# Reading a nanobody interface on a MaoC-like domain, one side chain at a time

The target is a bacterial MaoC-like domain-containing protein, and the binder is a nanobody (VHH) of 119 residues. Both are numbered sequentially along the chains shown, so the nanobody numbers do not follow an antibody scheme.

Target sequence: MTAETLAVGSQLPEHRFGPIDAAAVRCYAEASGDANPIHVDAGAAKAIGLDGPIVQGMLLMGLVDSALAAWLPQARCDKLSSRFALPVAVGSPVTVAARVVRLDSPEGRRRVTLRIFVRDGADKVVALAEAVLTG

Starting nanobody: QVQLVESGGGLVQAGGSLRLSCAASGSDPIILEEGWYRQAPGKQRELVATISMIGATNYADSVKGRFTISRDNAKNTVYLQMNSLKPEDTAVYYCRHEVLEGSYEYDYWGQGTQVTVSS

Everything below, structures and outcomes alike, comes from computation; no binding experiment has yet put any of these effects to the test.

The site lies mostly on the target's strands. It is rich in positive charge, with Arg83, Arg99, Arg102, Arg115, Arg119, Lys79 and Lys124. Between these sit greasy patches made by Phe117, Val125, Leu128 and Ala129, and two acids, Asp123 and Glu130.

The starting nanobody meets this surface with three loops. In CDR1, Leu32 packs against the target's Arg115, Phe117 and Leu128. In CDR2, Met53 and Ile54 lie over Leu128, Ser81 and Glu130. In CDR3, Glu98 and Glu105 both pair with Arg99 and Arg115, Leu100 covers Val125, and Ser103 hydrogen-bonds near Asp123 and Arg119.

## M53N

Met53 is in CDR2, where its long, flexible side chain packs on the target's Leu128. The change to Asn puts a shorter, polar amide there.

If you make M53N in this binder, predicted binding to the target goes down, so the starting design remains the current lead. The model does not settle on a reliable placement for Asn53, so its contacts cannot be read. A likely reason is that a polar side chain is a poor replacement for Met beside a greasy leucine.

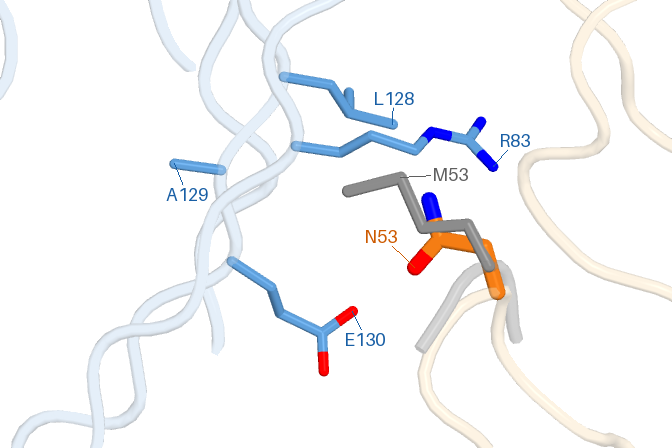
Close-up of M53N, with the old side chain in gray, the new one in orange and the target's Arg83, Leu128, Ala129 and Glu130 in blue. The close-ups each come from a single predicted structure, whose polar contacts are dashed; the text follows the consensus of the predictions, so the two can differ.

## E105D

Glu105, in CDR3, forms salt bridges with the target's Arg99 and Arg115 and also packs on Phe117. Asp keeps the negative charge but is one carbon shorter.

Binding strength for the E105D variant is predicted to be lower than for the current lead, which stays in place. Asp105 has no dependable modelled position. The charge is unchanged, so the lost length is the natural suspect: the shorter acid may not serve both arginines and the phenylalanine as well.

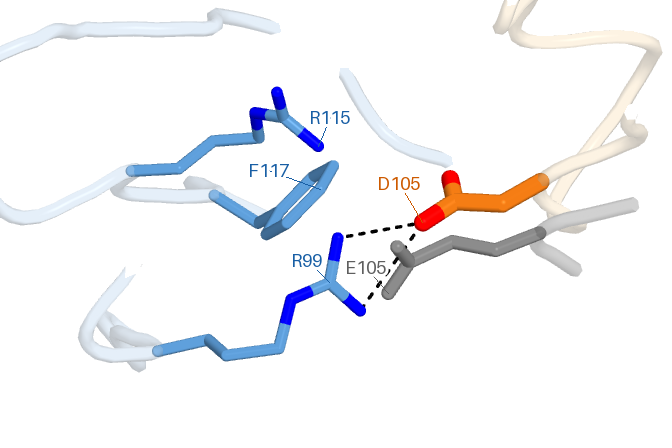
Close-up of E105D with the target's Arg99, Arg115 and Phe117.

## I54N

Ile54 sits next to Met53 in CDR2 and packs on the target's Ser81 and Glu130. Asn offers a polar side chain in place of a branched greasy one.

The verdict on the I54N variant is an equivalent binder, as far as the model can tell, and the lead does not change. Asn54 hydrogen-bonds to Ser81 and Glu130, adds a bond from its own backbone to Glu130, and still packs on that residue. The new polar contacts may simply pay for the greasy packing that is lost.

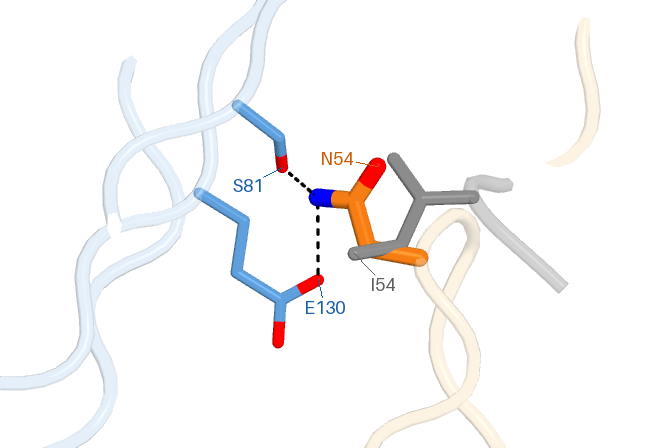
Close-up of I54N with the target's Ser81 and Glu130.

## I54A

The same CDR2 position is changed again, from the Ile that packs on the target's Ser81 and Glu130 to Ala, which keeps the nonpolar character but little of the bulk.

Relative to the current lead, I54A is predicted to favor complex formation with the target, and by a large margin. It becomes the new lead. Ala54 packs on Lys79 and Glu130, and its backbone hydrogen-bonds to Lys79. Nearby, the binder's Ile30 now reaches Ala85 and Leu128 and Met53 reaches Glu130, while Leu32 gives up Phe117. A small side chain probably lets the loop settle closer to the target; Asn, bulkier than Ala and polar, brought no such gain.

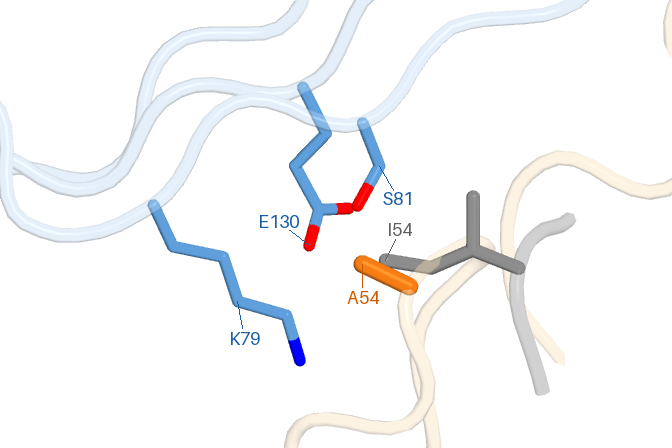
Close-up of I54A with the target's Lys79, Ser81 and Glu130.

## Y106V

Tyr106 is near the end of CDR3 and makes no steady contact with the target. Val is smaller, and it lacks the aromatic ring and the hydroxyl.

The Y106V variant's engagement with the target likely intensifies, according to the prediction, and the lead now carries I54A + Y106V. Val106 does not touch the target either. The contacts therefore leave this gain unexplained; an effect within the nanobody itself is possible, but nothing here shows it.

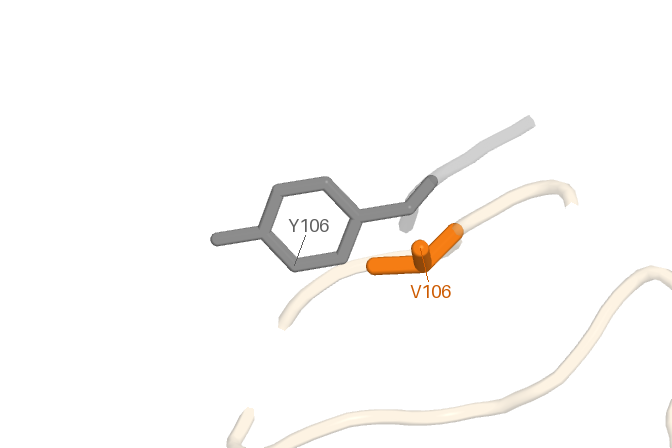
Close-up of Y106V, where no target residue is close enough to be drawn.

## I30Y

Ile30, in CDR1, packs on the target's Arg83, Ala85 and Leu128. Tyr is larger and aromatic, and brings a hydroxyl.

In the presence of I30Y, predicted binding to the target appears greatly diminished, and the lead is kept. Yet Tyr30 holds all three of the old contacts and adds a hydrogen bond to the backbone of Ala85. Its own contacts do not explain the drop. The losses are in neighbors: Met53 leaves Arg83, Ala54 leaves Lys79 and Ser103 leaves Val125. The extra bulk may disturb how the other loops sit.

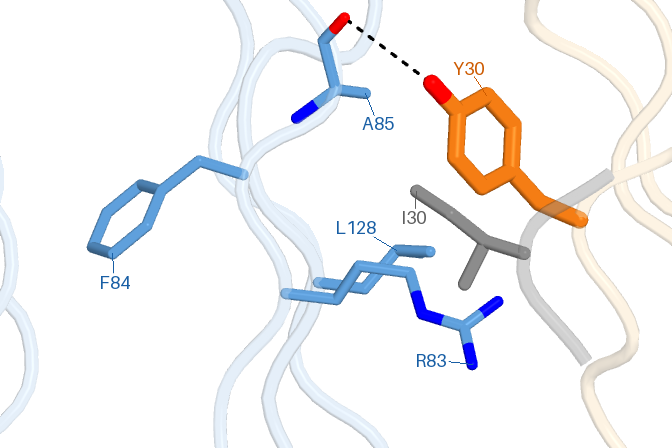
Close-up of I30Y with the target's Arg83, Phe84, Ala85 and Leu128.

## E105A

Glu105 still bridges the target's Arg99 and Arg115 and packs on Phe117. Ala removes both the charge and the reach.

If you make E105A in this binder, predicted binding to the target goes down sharply, and the lead stands. The model gives no trustworthy placement for Ala105. Losing a negative charge that faces two arginines is the likeliest cause.

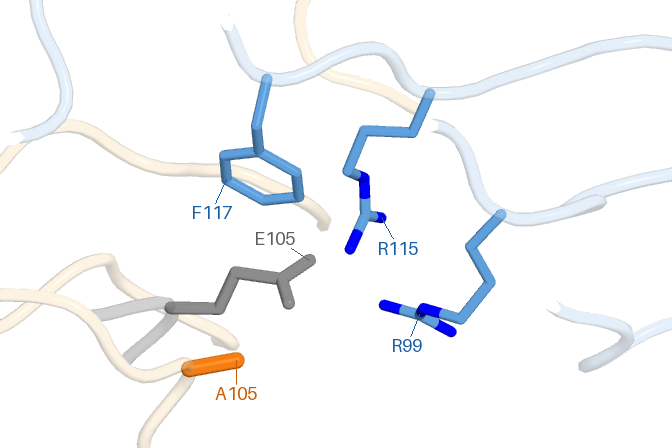
Close-up of E105A with the target's Arg99, Arg115 and Phe117.

## L32F

Leu32, in CDR1, packs on the target's Arg115 and Leu128 in the current lead. Phe swaps one greasy side chain for a larger, aromatic one.

Binding strength for the L32F variant is predicted to be level with the current lead, which does not change. Phe32 keeps both contacts and adds Phe117, and the backbone of Ala54 now bonds to Glu130. This spot seems to accept either greasy shape, with no clear profit from the added ring.

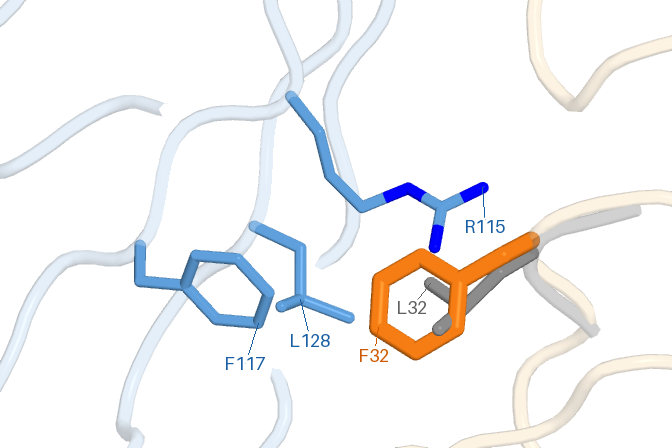
Close-up of L32F with the target's Arg115, Phe117 and Leu128.

## M53E

In the current lead, Met53 packs on the target's Arg83, Ala129 and Glu130. Glu replaces it with a negatively charged side chain.

The verdict on the M53E variant is a badly impaired binder, again by prediction, and the lead is retained. Glu53 only grazes Arg83, while Ile30 loses Ala85 and Leu128 and Ala54 loses Lys79. Placing an acid near the target's Glu130 probably invites repulsion, and the greasy packing of Met is gone as well.

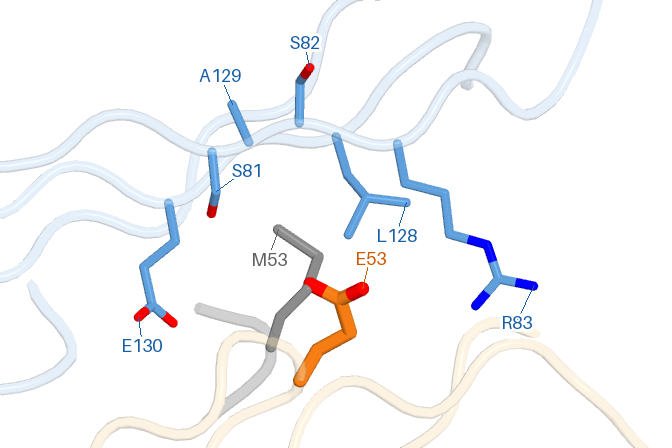
Close-up of M53E with the target's Ser81, Ser82, Arg83, Leu128, Ala129 and Glu130.

## E98W

Glu98, early in CDR3, forms a salt bridge with the target's Arg115. Trp is large, aromatic and uncharged.

Relative to the current lead, E98W is predicted to disfavor complex formation with the target strongly, so it is not carried forward. Trp98 cannot be placed with confidence. The change removes the partner for Arg115, and the added bulk may also be hard to fit.

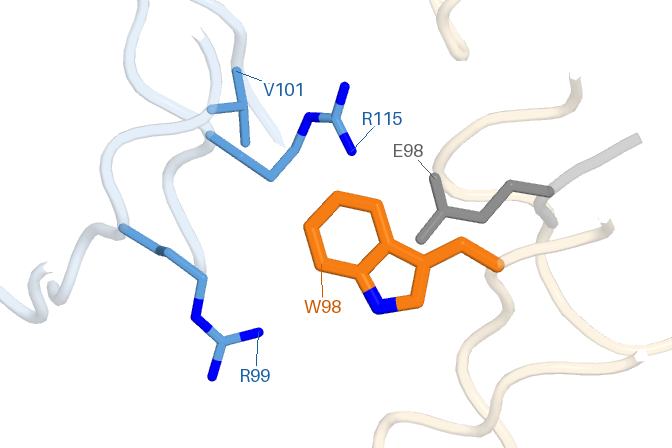
Close-up of E98W with the target's Arg99, Val101 and Arg115.

## S103N

Ser103, in CDR3, packs on the target's Val125 and its side chain hydrogen-bonds to the backbone there. Asn is longer and ends in an amide.

The S103N variant's engagement with the target likely intensifies, by the model's estimate, and the lead becomes I54A + Y106V + S103N. Asn103 hydrogen-bonds to the backbone of both Asp123 and Val125 and packs on Lys124 and Val125. This comes with losses elsewhere, as Ile30 leaves Leu128 and Ala54 leaves Lys79. The longer amide plausibly reaches more of the target's backbone than the serine hydroxyl could.

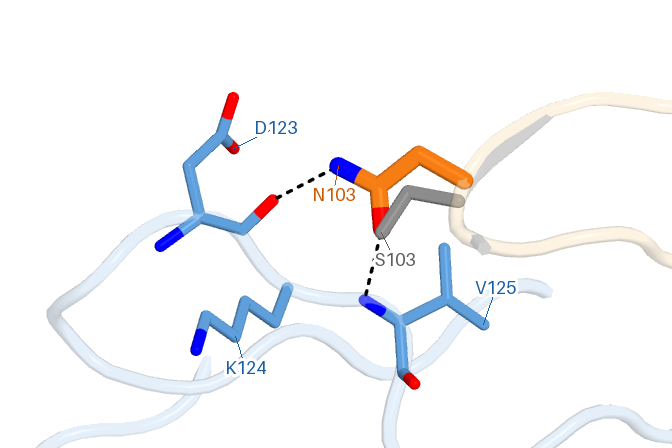
Close-up of S103N with the target's Asp123, Lys124 and Val125.

## L100V

Leu100, in CDR3, packs on the target's Val125 and Leu128. Val is also greasy, but shorter.

In the presence of L100V, predicted binding to the target appears diminished, and the lead holds. Val100 keeps Leu128 but loses Val125, even as Ile30 regains Leu128 and Ala54 regains Lys79. The shorter side chain probably fills the greasy patch less well.

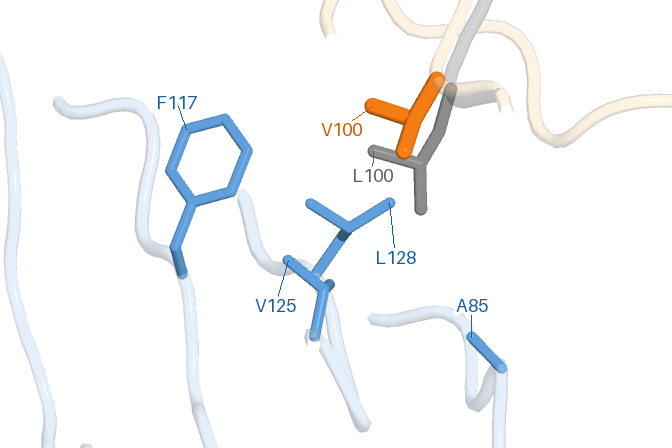
Close-up of L100V with the target's Ala85, Phe117, Val125 and Leu128.

## A56G

Ala56, in CDR2, comes only marginally near the target's Lys79. Gly removes its single methyl group.

If you make A56G in this binder, predicted binding to the target stays put, and so does the lead. Gly56 makes no steady contact, which fits a position that had little to lose.

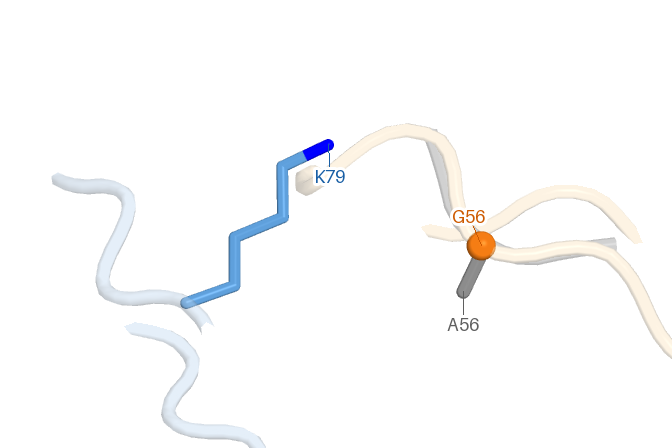
Close-up of A56G with the target's Lys79.

## N103T

Asn103 hydrogen-bonds to the backbone of the target's Asp123 and Val125 and packs on Lys124 and Val125. Thr is shorter and branched, with a hydroxyl instead of an amide.

Binding strength for the N103T variant is predicted to be far lower than for the current lead, which keeps Asn. Thr103 only skims Arg119, Asp123, Lys124 and Val125, with no hydrogen bond. Its shorter, branched shape probably suits this stretch of backbone poorly.

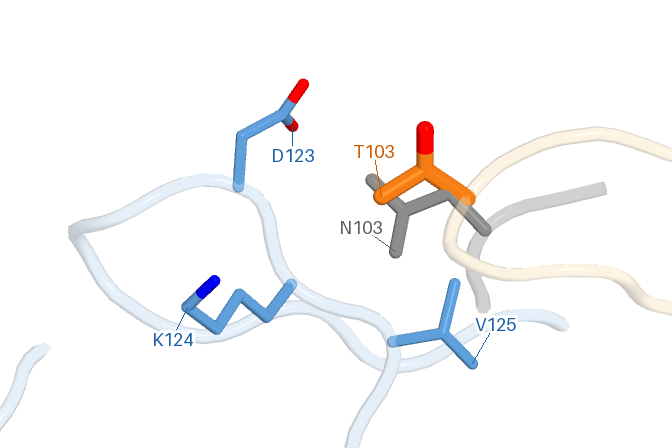
Close-up of N103T with the target's Asp123, Lys124 and Val125.

## E98S

Glu98 pairs with the target's Arg115. Ser is small and polar but uncharged.

The verdict on the E98S variant is an impaired binder, as predicted, and the lead is unchanged. Ser98 makes no steady contact with the target, although Ile30 regains Leu128 and the backbone of Ala54 regains Lys79. The missing charge opposite Arg115 is the simplest explanation.

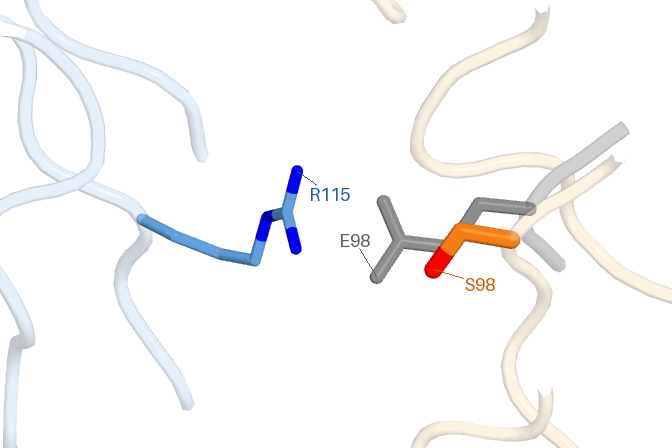
Close-up of E98S with the target's Arg115.

## The best design

The overall best is the starting nanobody with I54A + Y106V + S103N, predicted to bind far better than the start.

Final nanobody: QVQLVESGGGLVQAGGSLRLSCAASGSDPIILEEGWYRQAPGKQRELVATISMAGATNYADSVKGRFTISRDNAKNTVYLQMNSLKPEDTAVYYCRHEVLEGNYEVDYWGQGTQVTVSS

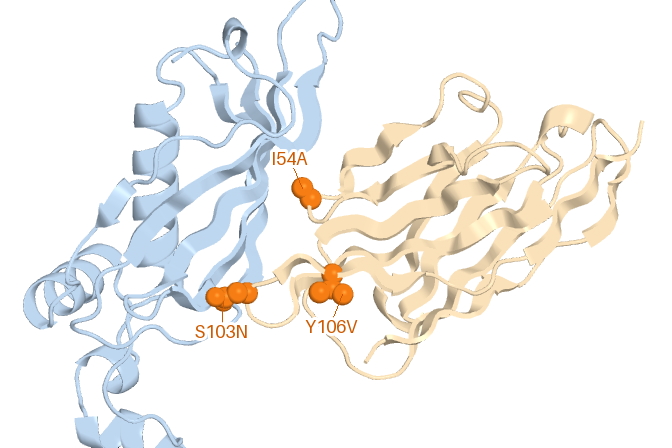
The whole final complex, with the target in pale blue, the binder in pale orange and the side chains that differ from the start as orange spheres.

## What this target wants from a binder

The predictions favor acids in CDR3 opposite the target's arginines. Position 105 wants Glu specifically, since both the shorter Asp and the uncharged Ala lose ground. Position 98 also favors Glu, and neither Trp nor Ser replaces it. In the final model, Glu33 adds a salt bridge to Arg102, though no change tests it.

Greasy side chains suit the ground between those charges. Position 100 prefers Leu to Val, position 32 takes Leu or Phe, and position 53 favors Met over polar Asn or acidic Glu. At position 30, Ile is preferred to Tyr, a warning that extra contacts do not guarantee a better prediction.

Position 54 favors small, nonpolar Ala over Ile or Asn. Position 103 favors Asn, whose amide engages the target's backbone, over Ser and especially Thr. Val at 106 is predicted to help for reasons the contacts do not reveal, and position 56 appears to matter little between Ala and Gly.

What to avoid, then, is removing or shortening the acid at 105, losing the one at 98, placing polar or acidic groups at 53, and adding bulk at 30.